Interviewer: The target is the carbon storage regulator from Bacillales: MLIIGREIGQAVIIGGNVKVTAIQFASKLKLAIEAPDDIPIDRVKPDVVKKLRKNYKIIGDTIQIGDSIKVTILQTETKSLRFAIDAPKEVAIYREELLENKASFNQQPAQIS

The starting design is a 90-residue minibinder: GPPNFVLNFSPRSARNPRLVRLLAEAFPGKSPAEIARLIARDEPFRLLPESARRLMRALGRRSPSARFFERLYRRVMRRRPGRVVVFIDV

A model of the two together, with the target as the first chain:
């Protein structure tokens, strides 16, 4: 399980073809998930026991993407968000900005939302 | 094939009157009671262009949620076959 810090509007790329973005909609946290259309995406109940050891608060349910990818949103004591991603070791997981064009630091960052 | 943009809300959101009202604006062929039942049964909403336009208008053009949603929807509409976007409550 990999834990990645993200803010609203930031995304992770999973397996090269799944993008998960934390967004705010009507003052509520949502996920925007972009994936191949033949992969099922479902809400499942989280296993909360192990997550309590880190003083994380689990936000909502776990999202299962296909057979092997699970994404859970955690909140720290300081109200920061974390993506907890459970996937096979051969599945690559990157912060989106590491895969986008990074040719220039003079370029203004695109704003999301 | 046509783009696939899906809204999936947690069943507990069936009791959110603001959300139910927004969806009734986006899907005028569905009553608020029918929308609440679909949410409670964890049924998704497929967002076609007319429904997307109605939803954005109901959110208000000034709202950050509406602007983000419009940008996301337009990006999905440029991406073509074999992809879906799911907008989902956790």
């Amino acid at each position: 399980m990999l834990i990645i810090g993200r803010e609203i509007g930031q995304a992770v790329i999973i397996g090269g073809n799944v993008k998960v973005t934390a967004i705010q909609f009507a003052s509520k946290l949502k996920l925007a998930i972009e994936a191949p259309d033949d992969i099922p995406i479902d809400r499942v109940k989280p296993d909360v026991v192990k997550k309590l050891r880190k003083n994380y608060k689990i936000i909502g349910d776990t999202i299962q993407i296909g057979d092997s990818i699970k994404v859970t949103i955690l909140q720290t004591e300081t109200k920061s968000l974390r993506f907890a991603i459970d996937a096979p070791k051969e599945v690559a997981i990157y912060r989106e900005e590491l895969l986008e064009n990074k040719a220039s630091f003079n370029q203004q960052p695109a704003q999301i939302s | 094939g046509p783009p696939n943009f899906v809204l999936n809300f947690s069943p507990r959101s069936a009791r959110n009157p603001r959300l139910v009202r927004l969806l009734a604006e986006a899907f005028p062929g569905k009553s608020p009671a029918e929308i609440a039942r679909l949410i409670a049964r964890d049924e998704p909403f497929r967002l076609l262009p007319e429904s997307a336009r109605r939803l954005m208008r109901a959110l208000g053009r000034r709202s950050p949620s509406a602007r983000f949603f419009e940008r996301l929807y337009r990006r999905v509409m440029r991406r073509r076959p074999g992809r879906v976007v799911v907008f989902i409550d956790v």

Where do they meet?

Designer: All structures and binding changes here come from prediction, not measurement. The binder's second strand pairs with the target backbone at L31, I33 and A35. Binder helices cover target I23 and F25, and the binder's last residue, V90, rests against target L31, I59, G60 and I63. Binder N8, D42 and D89 make polar contacts with target R43.

Interviewer: Characterise the binding outcome of the binder mutations L72R/G82V/D89E.

Designer: Greatly impaired, by prediction. Originally, L72 grazes target A32, G82 makes a backbone hydrogen bond with target D37, and D89 forms a salt bridge with target K30. The variant cannot be placed reliably, so no single mutation can be blamed. The start remains the template, the best design so far.

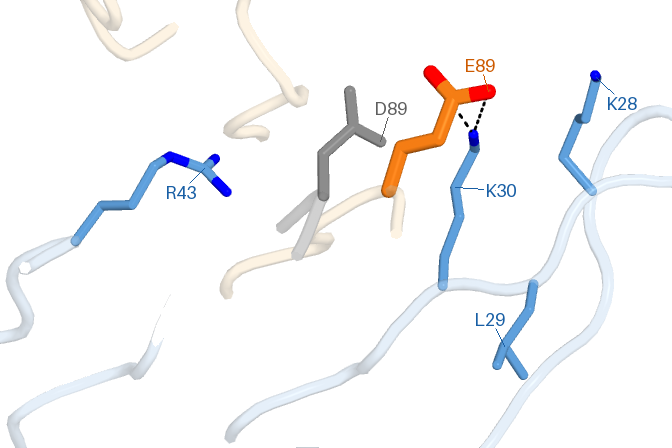
D89E near target K28, L29, K30 and R43, with the old side chain gray, the new one orange and target residues blue. These views use one predicted model apiece and draw its polar contacts as dashes; the text goes by what most predictions agree on, which may be fewer bonds.

Interviewer: Would F68L/R83F/V85N tighten or loosen the grip?

Designer: Tighten it, the model predicts, and this becomes the template. On the binder's strand, R83 gives up a salt bridge with target E34 and a hydrogen bond to target N17, while F83 lies against target E34, A35 and P36. Binder L68 still touches target I23, and N85 still touches target E34. Binder F69 gains contact with target F25, though a few contacts elsewhere go. A flat ring may suit the surface around that proline, but the mutations share the credit.

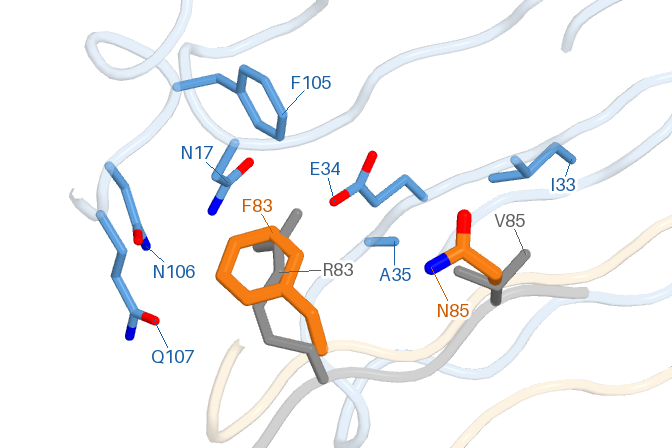
R83F/V85N near target N17, I33, E34 and A35.

Interviewer: Suppose R80F/F83Y/V86E is introduced. What happens to binding?

Designer: Predicted binding decreases sharply, with no dependable pose. The mutations remove the salt bridge from binder R80 to target E34, add a hydroxyl to the ring by target P36, and put a charge where V86 meets target I41. Burying that charge could be costly, though its effect is not isolated.

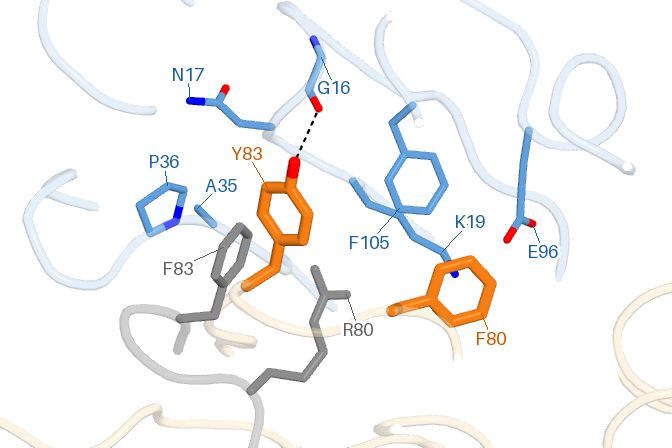
R80F/F83Y near target N17, K19, A35 and P36.

Interviewer: Which direction does binding move with L72F?

Designer: Far downward, as computed. Neither side chain at this helix position holds a steady target contact, yet the binder shifts. Its N8 and D42 lose target R43, and its L59 loses target F25. The larger ring may disturb how the helix packs.

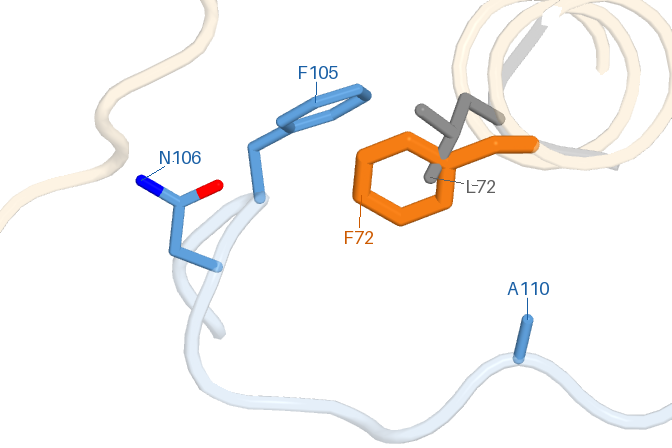
L72F, with the old binder overlaid on the new pose, near target F105, N106 and A110.

Interviewer: How would you characterise R80N/F83L/V90L?

Designer: Predicted binding is badly impaired. Binder N80 lacks the salt bridge to target E34, and L83 only skims target A35, P36 and D37. At the terminus, L90 meets target L29, K30, L31 and I73, but loses valine's contacts with target I59 and I63 and its backbone bond to target D61. Both ends of the strand change, so either could be responsible.

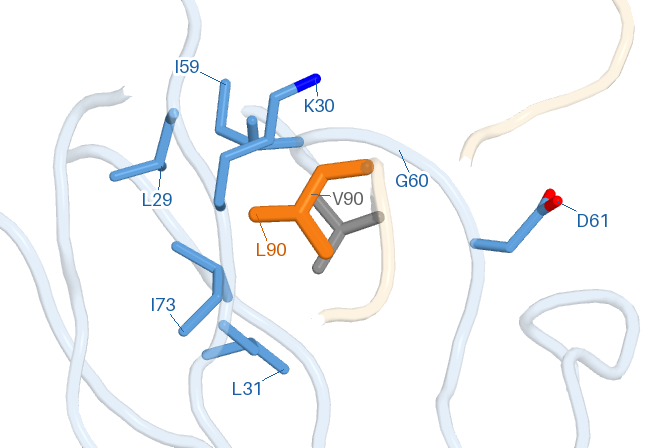
V90L near target L29, L31, I59, D61 and I73.

Interviewer: Would N8D tighten or loosen the hold?

Designer: Loosen it greatly, in the prediction. N8, on the binder's first strand, hydrogen-bonds to target R43. Aspartate might seem a natural partner for arginine, but no reliable complex emerges. Perhaps the site needs the amide's hydrogen-bond donor, or tolerates no more negative charge near binder D42 and D89.

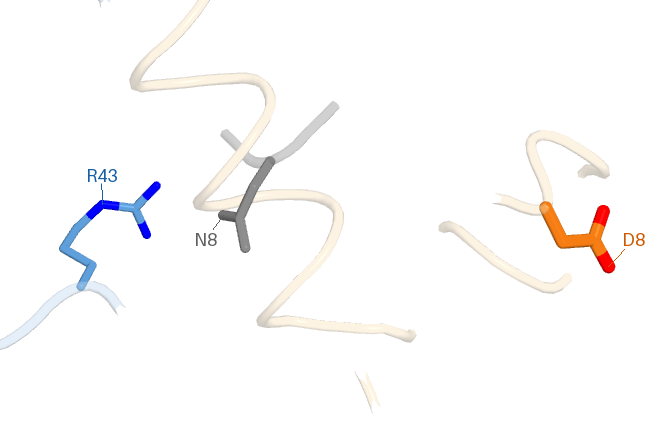
N8D, overlaid on the earlier pose, beside target R43.

Interviewer: What happens to binding with F9W?

Designer: Modelled binding decreases steeply. The backbone of binder loop residue F9 hydrogen-bonds to target R43, whereas W9 has no lasting target contact. Binder S65 and F87 also lose target F25, suggesting that the bulkier ring's effects spread beyond its loop.

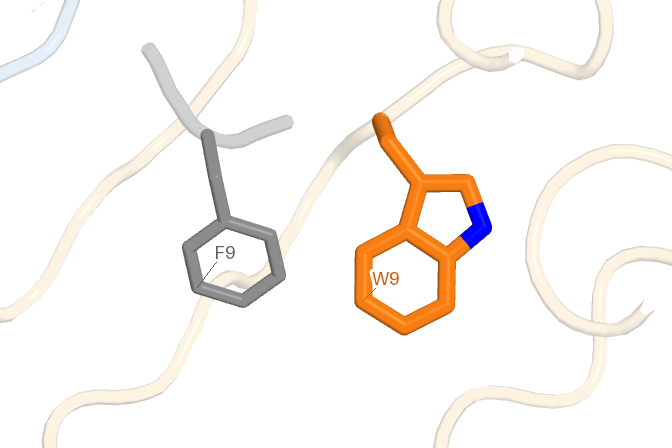
F9W, with the old binder overlaid on the new pose and no target residue near enough to draw.

Interviewer: Which way does binding move with S13D/R80N/G82I?

Designer: Far downward, by prediction, and the pose is uncertain. In the template, S13 brushes target K28, R80 pairs with target E34, and G82 bonds to the backbone of target D37. Isoleucine may resist a loop shape that glycine allows, but the three effects cannot be separated.

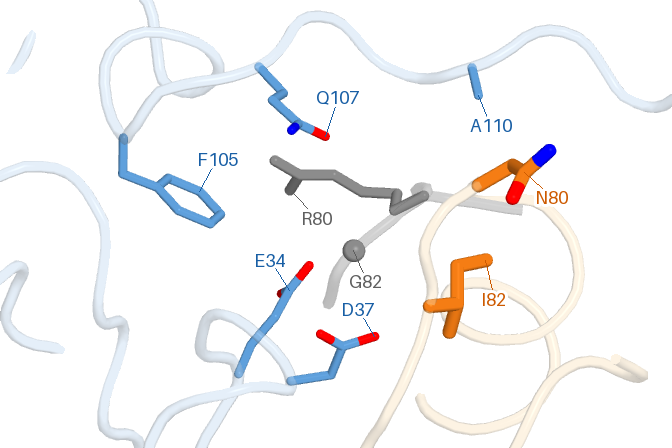
R80N/G82I, overlaid on the earlier pose, near target E34, D37 and F105.

Interviewer: Characterise the outcome of P44R.

Designer: Severely impaired binding is predicted. This binder loop proline has no stable target contact, and the variant has no trustworthy pose, so contacts do not explain it. Proline's rigidity may help shape the binder.

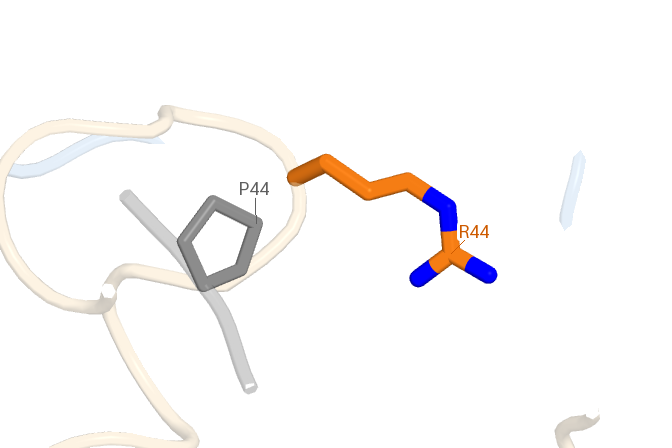
P44R, overlaid on the earlier pose, with no target residue near enough to draw.

Interviewer: Does D89N tighten or loosen the grip?

Designer: It is expected to loosen it. Binder N89 bonds to the backbone of target L31 and contacts target R43 and I63, but the salt bridge to target K30 is gone. Since the two side chains are similar in size, the charge probably matters, although contacts around target F25 also rearrange.

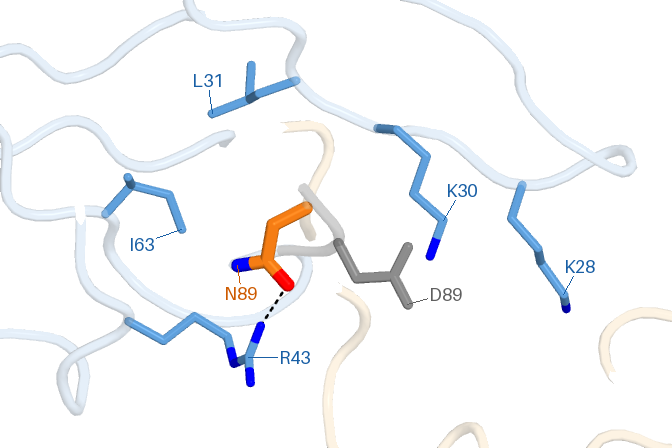
D89N near target K28, K30, L31, R43 and I63.

Interviewer: Say S13P goes in. What happens?

Designer: Computed binding drops a long way. Binder S13 only brushes target K28, and proline loses even that. The pose shifts, parting binder N8 and D42 from target R43, and binder L59 from target F25. Proline may distort the binder's first helix.

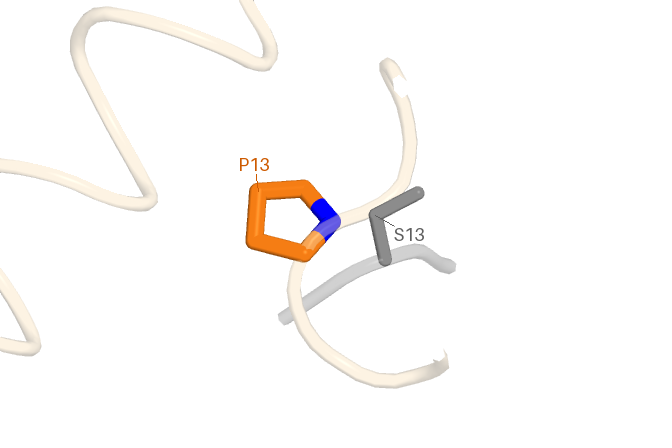
S13P, with the old binder overlaid on the new pose and no target residue near enough to draw.

Interviewer: Which direction does binding move with F69L?

Designer: Upward, in the prediction, making this the template. Leucine keeps this helix position against target F25. Binder I88 regains target I33 and binder V90 regains target G60, while binder V86 loses target I41. The smaller hydrophobic side chain may let the strand's end settle more closely.

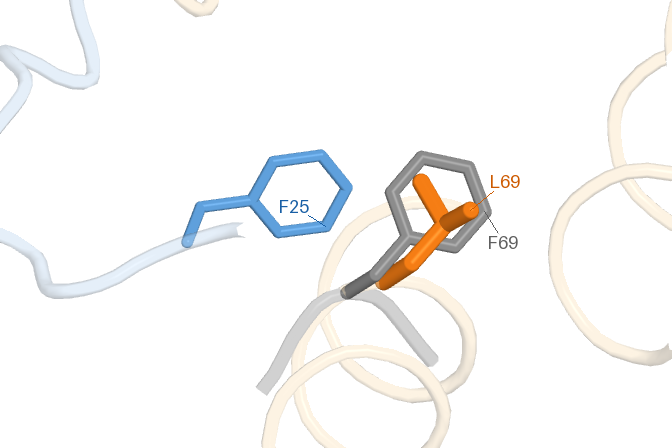
F69L beside target F25.

Interviewer: What is the binding outcome of R75Q/I88V/D89Q?

Designer: Heavily impaired, as modelled. Binder I88 bonds to the target backbone and nestles among target L31, I33 and I63, whereas V88 hardly reaches target L31. Binder Q89 loses the salt bridge to target K30. Binder R75 has no steady partner, and Q75 only grazes target K19 and E34. The losses at 88 and 89 are plausible causes, neither isolated here.

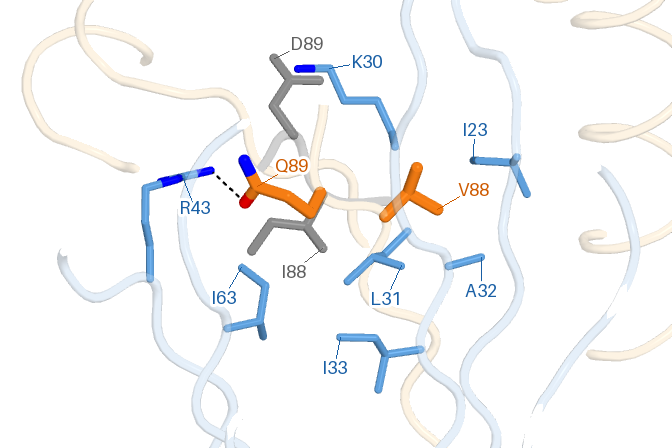
I88V/D89Q near target K30, L31, I33, R43 and I63.

Interviewer: Would D42Y/R75N/V86M tighten or loosen things?

Designer: The predicted grip is much looser. Binder M86 keeps the backbone bond to target I33 and reaches target I41, but Y42 forfeits the salt bridge to target R43, and N75 merely skims target K19 and E34. The binder moves, and its N8 loses target R43 too. The added packing apparently cannot compensate.

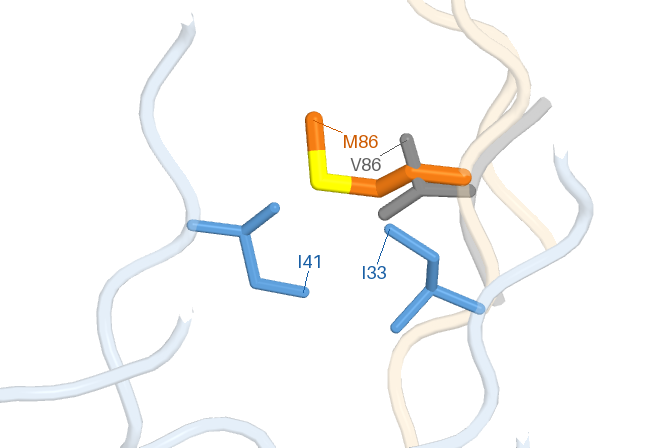
V86M near target I33 and I41.

Interviewer: What happens if N8D is introduced on the template carrying F69L?

Designer: Predicted binding again decreases sharply. Replacing the asparagine that bonds to target R43 leaves no credible pose in either background, which strengthens the case for a neutral amide there.

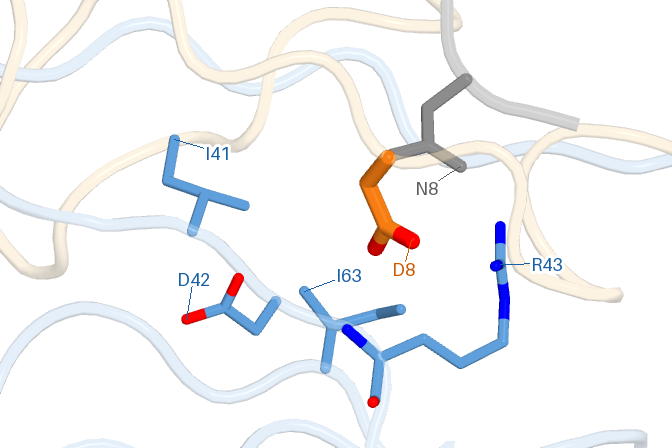
N8D, overlaid on the earlier pose, near target I41, D42, R43 and I63.

Interviewer: Where does binding move with N8K/G82A/F87Y?

Designer: Steeply downward, by prediction, with a shifted pose. Binder K8 loses the bond to target R43 and only brushes target I41 and D42. Binder Y87 keeps target A32 but loses target I23 and F25, while A82 preserves the backbone bond to target D37. Charge repulsion at 8 or a poorly accommodated hydroxyl at 87 could each contribute.

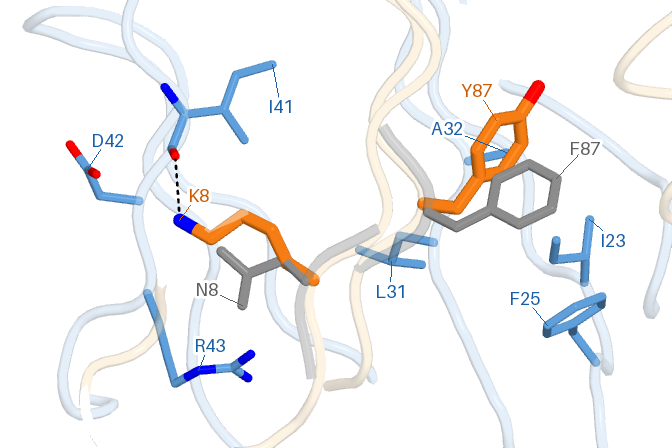
N8K/F87Y near target I23, F25, A32, I41, D42 and R43.

Interviewer: Which design is best overall?

Designer: The one carrying F68L/F69L/R83F/V85N, which has a confidently modelled interface and is predicted to bind far better than the start: GPPNFVLNFSPRSARNPRLVRLLAEAFPGKSPAEIARLIARDEPFRLLPESARRLMRALGRRSPSARLLERLYRRVMRRRPGFVNVFIDV

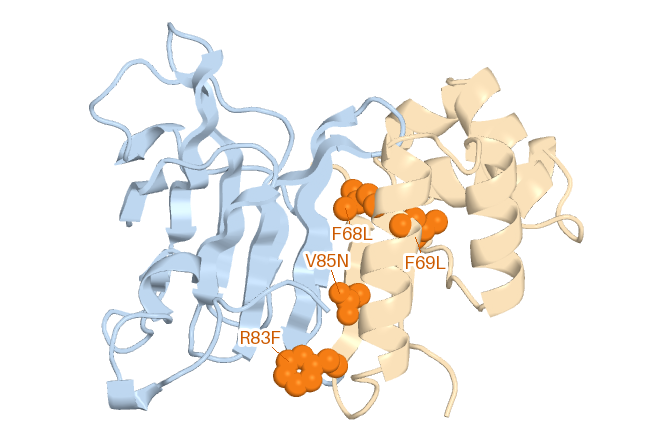
The whole final complex, with the target pale blue, the binder pale orange and side chains that differ from the start as orange spheres.

Interviewer: What does this target want from a binder?

Designer: The predictions favor a strand that pairs with target L31, I33 and A35, flanked by backbone bonds from binder G82 and V90. Hydrophobic side chains line it: F83 by target P36, F87 on target I23 and F25, and I88 and V90 around target L31 and I63. They also favor leucine over phenylalanine at binder 69, against target F25. Binder L68, F83 and N85 are supported only as a group.

Around target R43 and K30, the preferred binder residues are a neutral asparagine at 8 and aspartates at 42 and 89. The predictions argue against charge at binder 8, larger rings at 9 or 72, adding proline at 13 and swapping it for arginine at 44. Even positions with little or no target contact appear to keep the interface in place.